The target is a LuxR-like transcription factor from Rhizobium, annotated as an autoinducer-binding domain-containing protein.

Target sequence: MKRRERAVGDCAEDAAFSPSQADGAGVSADDGKERLDAMAKLAGFDFSLLSAFPRGDRTAFTENRLISNWPQSLIGFYEAADLFYCSRLVTAMKRTIVPIFCEEGAFAGSAANRENRKLNVLFQMHGLKNTFAFTLHDADLKQYIFAFSGGCPAHARAGDGAALRLHGAPGQGFA

Starting minibinder: MSRKEVDPYVVIGALALRILMGEKEFEKALRGEGLTREEFEEAVEEYENIDDEYIARVIKGFRKLLNR

This is the structural model for those sequences.
Amino acid sequence: MKRRERAVGDCAEDAAFSPSQADGAGVSADDGKERLDAMAKLAGFDFSLLSAFPRGDRTAFTENRLISNWPQSLIGFYEAADLFYCSRLVTAMKRTIVPIFCEEGAFAGSAANRENRKLNVLFQMHGLKNTFAFTLHDADLKQYIFAFSGGCPAHARAGDGAALRLHGAPGQGFA
Amino acid sequence: MSRKEVDPYVVIGALALRILMGEKEFEKALRGEGLTREEFEEAVEEYENIDDEYIARVIKGFRKLLNR
Repeated sequence: MKRRERAVGDCAEDAAFSPSQADGAGVSADDGKERLDAMAKLAGFDFSLLSAFPRGDRTAFTENRLISNWPQSLIGFYEAADLFYCSRLVTAMKRTIVPIFCEEGAFAGSAANRENRKLNVLFQMHGLKNTFAFTLHDADLKQYIFAFSGGCPAHARAGDGAALRLHGAPGQGFA
Repeated sequence: MSRKEVDPYVVIGALALRILMGEKEFEKALRGEGLTREEFEEAVEEYENIDDEYIARVIKGFRKLLNR
């Protein structure tokens, strides 16, 4: 069940990131967001997310979100939905380190559930239909998720086919 | 393509982490992925020259962004 969420204010999430608090190299929170925007565009997507990998004792989206350029209204709705830990994306990433391309519904659960279908429509209305994601882990076993979202057909050709595809029907195939 | 078996998205992600989180988090990520700095730099150079225009362009762009 959903935990009690902290405040959903959009400015707080951008202000929460500080290069000095992240063992700073002099990058301000505004610089981080600007750089994330530039990276998304270079990757062929409008939106990006850098997140810690959620674990059973830290499941909430806002607890794991490090940097994003998502619309603040979408962040608030998604926090309230409390689906990140059980999303199709995270579920698939628990089973593979291969990059994942999801045609739609990456951040929702099963499409058999009406509320997940409504959430997916909300993501698409904000321009987050396709999602390409991959992970890294560090020497302390902390794992990161990079997720680029938009309608990016060019990235659908991901390299030598290293990416696995999640079609619009949740729960199929790889996940 | 690199025969070291370095996934190009590991390279892209490590560059992104370096840009956003700084050198210390980048070095931790390399150790976690089992890469030396030298292996990483070799992979960057290889993928910048790969036939896959998308991968090469993204890596070149990220390197340029890192240096700003």

Every structure and binding effect described here is computed rather than measured.

## Design 1

What is the expected binding outcome of I19Q with E33S?

Prediction: Probably diminished binding than with the starting sequence, which remains the baseline.

Binder I19, in helix 1, rests against target R35 and M39 and forms a backbone hydrogen bond to R35. Glutamine keeps the packing, but the bond disappears as the binder shifts. In helix 2, E33 lies against target L136 and hydrogen-bonds to the H137 backbone. Serine only grazes them, perhaps because it is too short. Either substitution could be responsible.

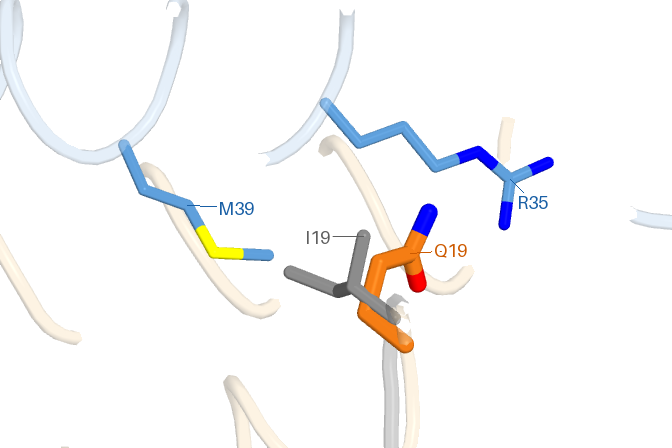
I19Q beside target R35 and M39, with the old side chain gray, the new one orange and target residues blue. These views use one predicted model apiece and draw its polar contacts as dashes; the text counts only contacts that most of the models share.

## Design 2

Is the L17D, K28E variant worse at binding the target than the baseline?

Prediction: Yes, it is worse.

Binder L17 sits among target L50, Y144 and F146, a hydrophobic patch where a charge is probably unwelcome. Aspartate leaves all three and meets L136 instead. Binder K28 has a salt bridge to target D140, a backbone hydrogen bond to A139 and packing against D138. Glutamate keeps none of these, plausibly because this acidic stretch repels it.

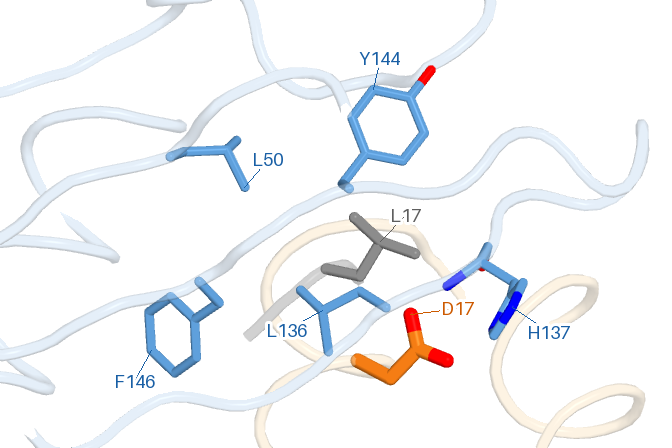
L17D with target L50, L136, Y144 and F146.

## Design 3

Are D7S, G13T and R68H likely to make the binder stickier toward the target?

Prediction: No, likely about unchanged, so the baseline stays.

Binder position 7, in a loop, has no lasting target contact with either residue, and position 68 only brushes target R35. In helix 1, threonine fills space that G13 leaves open, meeting target F134, T135, L136 and F146. But the binder moves, and its Y9, L17 and L20 each lose a partner. The gains and losses may cancel.

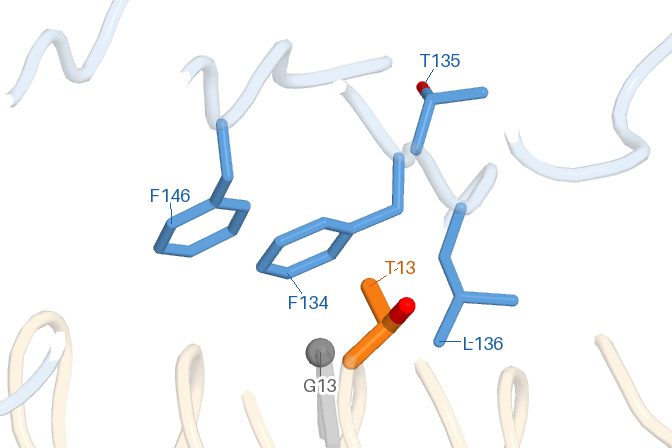
G13T with target F134, T135, L136 and F146.

## Design 4

Does the V10I, L20F variant represent an improvement in binding to the target?

Prediction: No, a large regression.

In the baseline, binder V10 touches target L136, while L20 nestles among R35, L36, M39 and I67. Both replacements are hydrophobic but bigger, so crowding is a possibility. The variant has no reliable placement on the target, leaving no new contacts to test that idea.

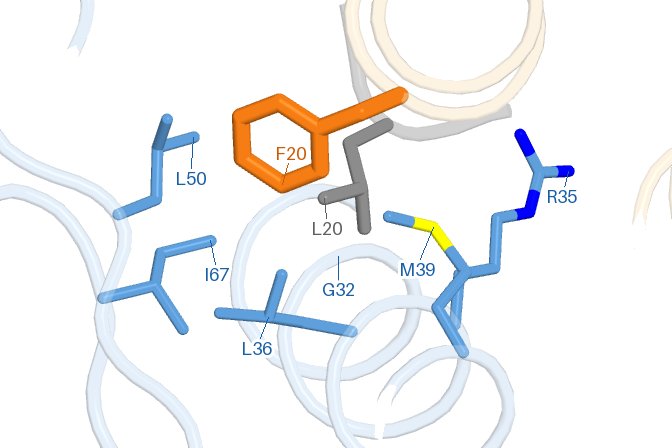
L20F with target R35, L36, M39 and I67.

## Design 5

What is the expected binding outcome of Y9T, A16V and L20F?

Prediction: Probably greatly diminished binding.

Binder Y9 lays its ring against target P99, F132 and F134; threonine trades that for a hydrogen bond to the I97 backbone. Valine at 16 adds target F134 and L136 to alanine's M39 and F146. Phenylalanine at 20 drops target I67 and picks up F17, G32 and F146.

The binder shifts, pulling its V10 off L136 and its L17 off L50 and Y144. Both designs containing L20F fare badly, which suggests the ring is too bulky, though neither tests it alone.

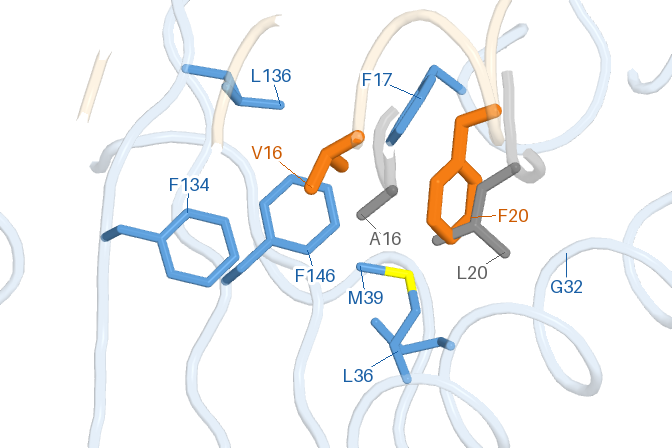
L20F and A16V with target F17, L36, M39, F134, L136 and F146.

## Design 6

Is the Y54M, R68K variant worse at binding the target than the baseline?

Prediction: Yes, it is worse.

Binder Y54, in helix 4, presses against target A43 and hydrogen-bonds to its backbone. Methionine has neither the ring nor the hydroxyl, and only skims A43 and H155. R68K gives up just a faint contact with target R35, so losing the tyrosine is the likelier cause.

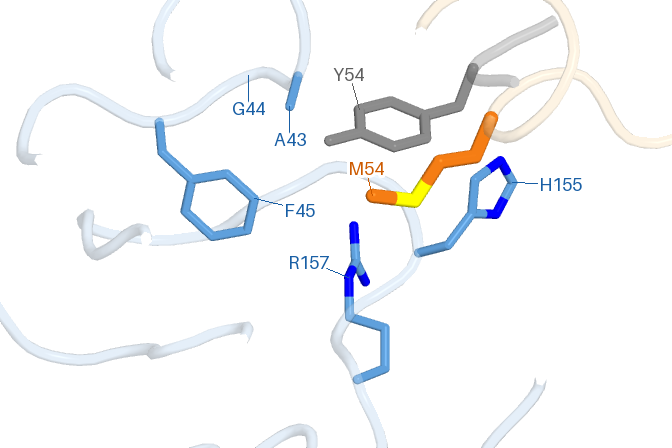
Y54M with target A43, F45 and H155.

## Design 7

Are L17F and G32N likely to make the binder stickier toward the target?

Prediction: Yes, likely stickier. This design becomes the baseline, carrying both substitutions forward.

Binder position 17 moves from target L50, Y144 and F146 to lie along L136, H137 and D138. In helix 2, asparagine loses the light contact G32 has with target H137 through A139.

In the shifted pose, binder A16 gains target F134 and L20 gains F146, while Y9, V10 and L20 lose other partners. The ring may offer a useful alternative fit, but these mixed changes do not clearly explain the result.

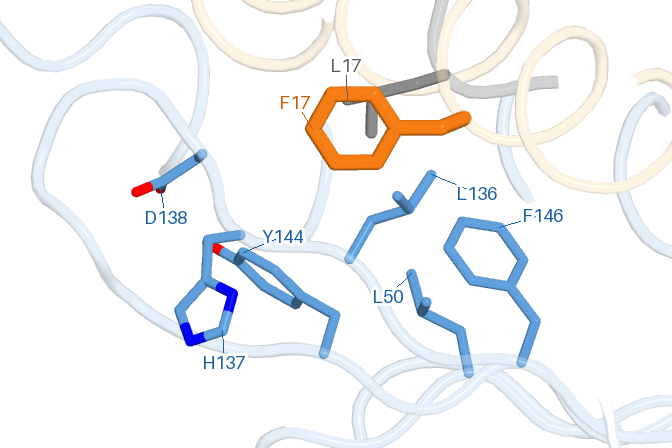
L17F with target L50, L136, H137, D138, Y144 and F146.

## Design 8

Does the F17L, I19P, L65F variant represent an improvement in binding to the target?

Prediction: No, a large regression.

No convincing complex emerges. F17L removes the ring beside target L136 through D138, but only restores the starting residue. Proline is more suspect: it lacks a backbone NH and could distort helix 1 where I19 meets target R35 and M39. L65F also adds bulk in helix 4, where leucine touches target R35 and A38.

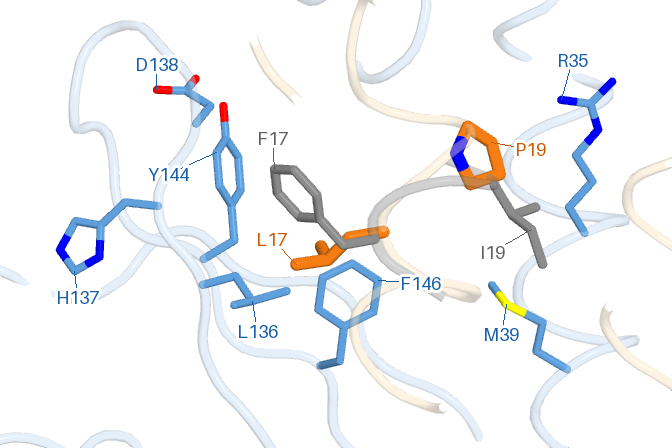
F17L and I19P laid onto the earlier pose, with target R35, M39, L136, H137 and D138.

## Design 9

What is the expected binding outcome of K28L, V58W and G61F?

Prediction: Probably greatly diminished binding.

Binder V58 and G61 sit in helix 4, just within reach of target L42, with V58 also near A43. Two large rings may overfill that gap. K28, which rests on target A139 in this baseline, also loses its positive charge beside an acidic stretch. The variant cannot be placed with confidence, so the cause stays uncertain.

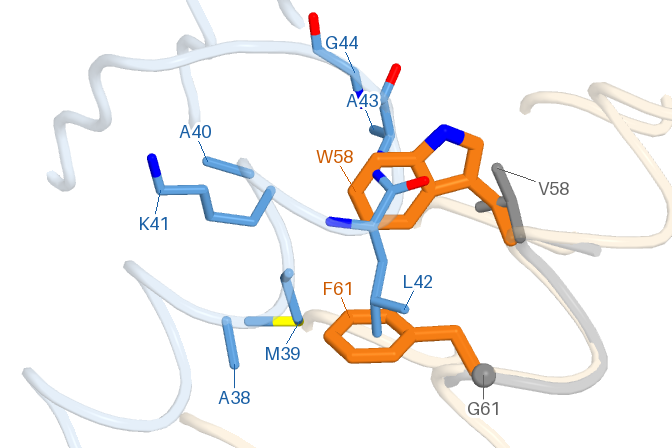
V58W and G61F laid onto the earlier pose, with target A38, M39, L42 and A43.

## Design 10

Is the E25R, F62D, R68E variant worse at binding the target than the baseline?

Prediction: Yes, it is far worse.

Two substitutions look helpful on paper, reversing like charges between binder E25 and target D138, and between binder R68 and target R35. However, F62D replaces a ring that covers target M39 and L42 with a small, charged group. That mismatch may outweigh any electrostatic benefit, though there is no dependable pose to confirm it.

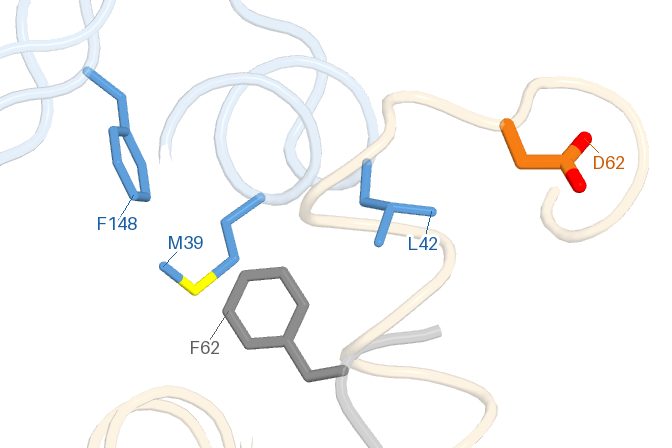
F62D laid onto the earlier pose, with target M39, L42 and F148.

## Design 11

Are F17L, M21L and N32G likely to make the binder stickier toward the target?

Prediction: Yes, likely stickier. This is the new baseline.

Binder L17 leaves the ring's contacts with target H137 and D138, keeps L136 and returns to L50, Y144 and F146. Position 21 goes from touching target F17 and Y144 to L50 and Y144, and G32 again brushes H137 through A139. Binder Y9 and I12 settle against target F134, and V10 against L136.

Two substitutions are reversions, so this is the starting sequence plus M21L. Since it beats a design that already beat the start, M21L earns the credit for the predicted gain over the start. Branched, less flexible leucine may fit this patch more snugly than methionine.

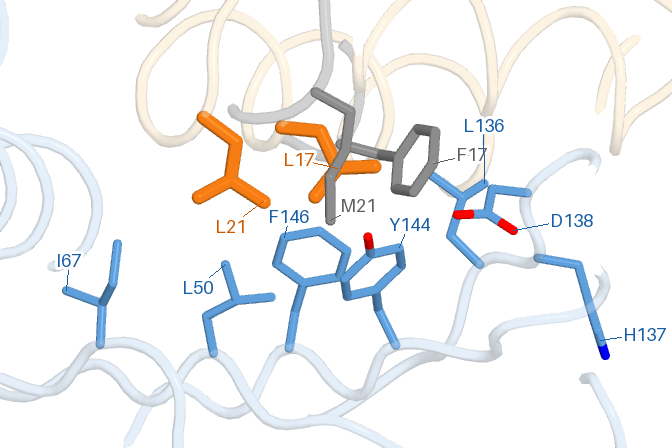
F17L and M21L with target L50, L136, Y144 and F146.

## Design 12

Does the V10D, Y54G variant represent an improvement in binding to the target?

Prediction: No, a large regression.

V10D puts a charge where the binder meets hydrophobic target L136. Y54G removes the side chain that rests on target A43 and bonds to its backbone, and glycine may also loosen helix 4. Either could explain why no trustworthy pose is found.

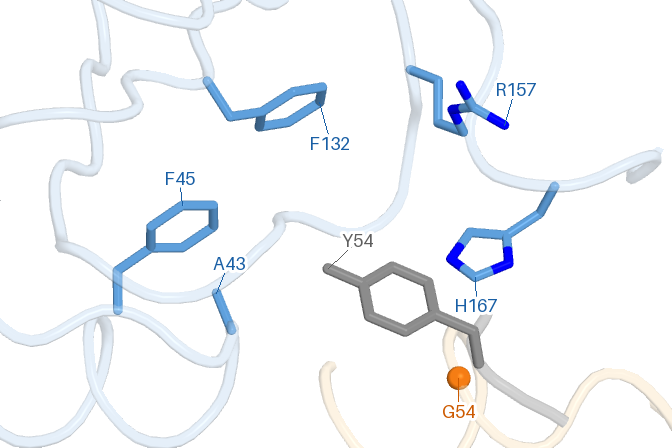
Y54G with target A43, F45 and F132.

## Design 13

What is the expected binding outcome of I19Y with L20P?

Prediction: Probably greatly diminished binding.

In the baseline, binder I19 contacts target R35 and M39, and L20 reaches L36, M39 and L50. Proline would sacrifice much of leucine's reach and could kink helix 1, while tyrosine adds bulk next door. These are inferences from chemistry, since the variant's position on the target is unresolved.

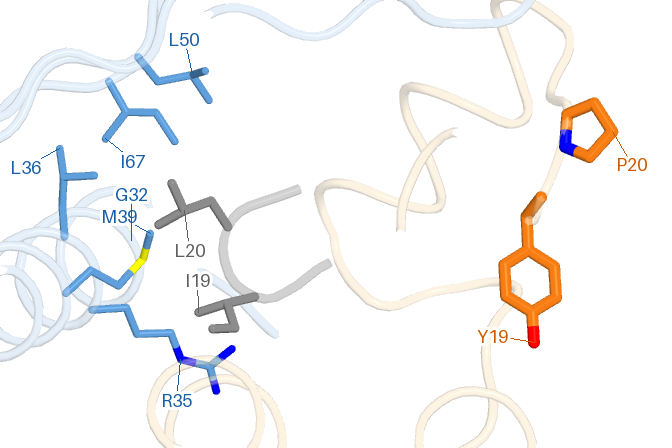
L20P and I19Y laid onto the earlier pose, with target R35, L36, M39 and L50.

## Design 14

Is the Y9M, G32V, Y54D variant worse at binding the target than the baseline?

Prediction: Yes, it is far worse.

Methionine at binder position 9 keeps target P99 and F134, loses F132, and spreads onto M93, T96 through V98, and T135. Valine at 32 only grazes target A139 and L141. Aspartate at 54 abandons target A43 and its hydrogen bond for F132.

The binder shifts, separating its V10 from L136 and its L17 from L50 and Y144. A broader footprint at position 9 apparently cannot make up for these losses.

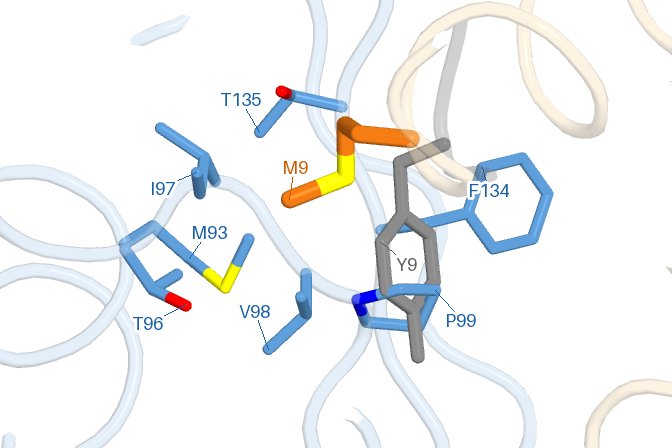
Y9M, with the old binder laid onto the new pose, beside target M93, I97, P99 and F134.

## Design 15

Are S2P, E33Q and V58L likely to make the binder stickier toward the target?

Prediction: Yes, likely stickier. All three enter the baseline.

Binder E33 only packs against target L136 in the previous baseline. Glutamine keeps that contact and forms hydrogen bonds to H137, including its backbone, plausibly because an amide can donate as well as accept. Leucine at 58 rests on target A43, which valine hardly reaches. Position 2, in a loop, stays clear of the target.

The pose holds, so both local gains are credible explanations, though neither is isolated.

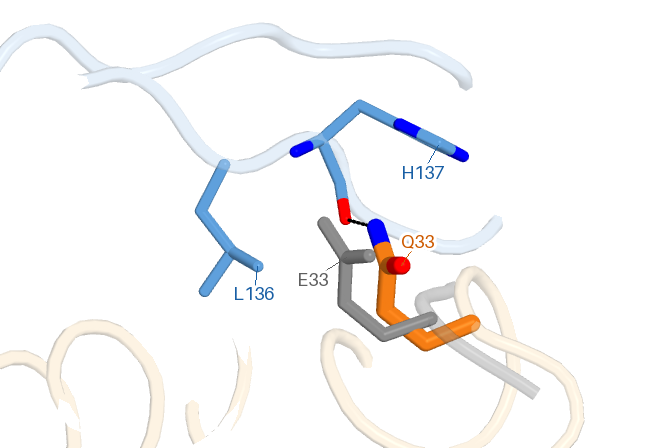
E33Q with target L136 and H137.

## Design 16

Does the L20A, K28R, Q33M variant represent an improvement in binding to the target?

Prediction: No, a large regression.

Alanine at binder position 20 is too small to keep leucine's packing against target L36, M39 and L50. Arginine at 28 preserves the charge, yet loses the D140 salt bridge and A139 backbone bond and ends up near positive target K142. Methionine at 33 loses the hydrogen bonds to target H137. The binder also shifts, and any of these changes could contribute.

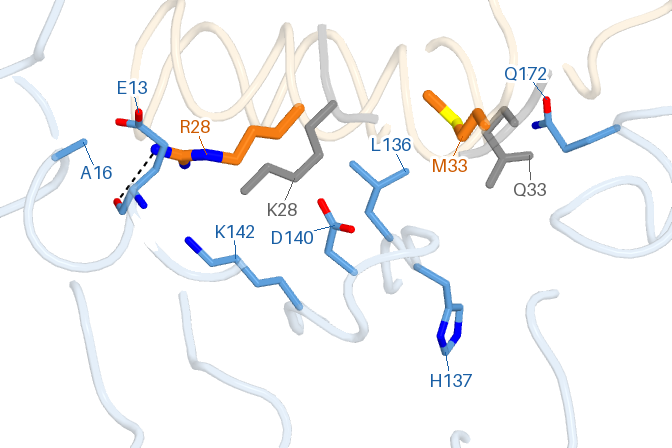
K28R and Q33M with target L136, H137, D140 and K142.

## Design 17

What is the expected binding outcome of E25D, A29P and F62L?

Prediction: Probably greatly diminished binding. The baseline stands.

Aspartate at binder position 25 loses a faint contact with target Y144. Proline at 29 turns alanine's light touch into packing against target D138, but may strain helix 2. Leucine at 62 still meets target M39 and L42, with less surface than phenylalanine.

These local changes look modest for so large a predicted drop. The shifted pose may matter more, as binder L20 and L21 both leave target L50.

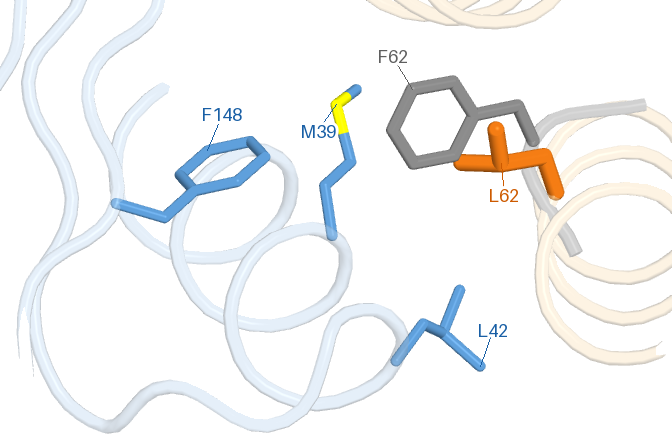
F62L with target M39, L42 and F148.

## What the predictions favor

The best overall is design 15, which carries S2P, M21L, E33Q and V58L. It has a confidently modelled interface and is predicted to bind far better than the start.

Final sequence: MPRKEVDPYVVIGALALRILLGEKEFEKALRGQGLTREEFEEAVEEYENIDDEYIARLIKGFRKLLNR

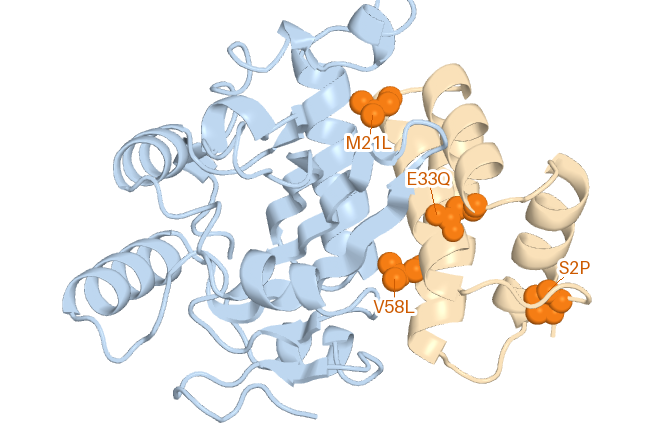
The final complex, with the target pale blue, the binder pale orange and side chains that differ from the start as orange spheres.

The predictions favor a hydrophobic helix 1 with moderately sized side chains. Binder leucines at 17, 20 and 21 together cover target L36, M39, L50, L136, Y144 and F146, and L21 has the clearest individual support. Phenylalanine is also workable at 17. Binder Y9, V10 and I12 extend this surface over target P99, F132, F134 and L136, while I19 meets R35.

Helix 2 is best served by polar side chains matched to their neighbors: lysine at 28 for target D140 and glutamine at 33 for H137. In helix 4, the favored residues are tyrosine at 54 and leucine at 58 against target A43, and phenylalanine at 62 against M39 and L42.

The changes to avoid, each tested only alongside others, are acidic residues at 10, 17, 28, 54 or 62, prolines within the contacting helices, rings at 58 and 61, and replacements for L20 or Y54. Extra contacts at one position are a poor guide when the rest of the binder shifts to accommodate them.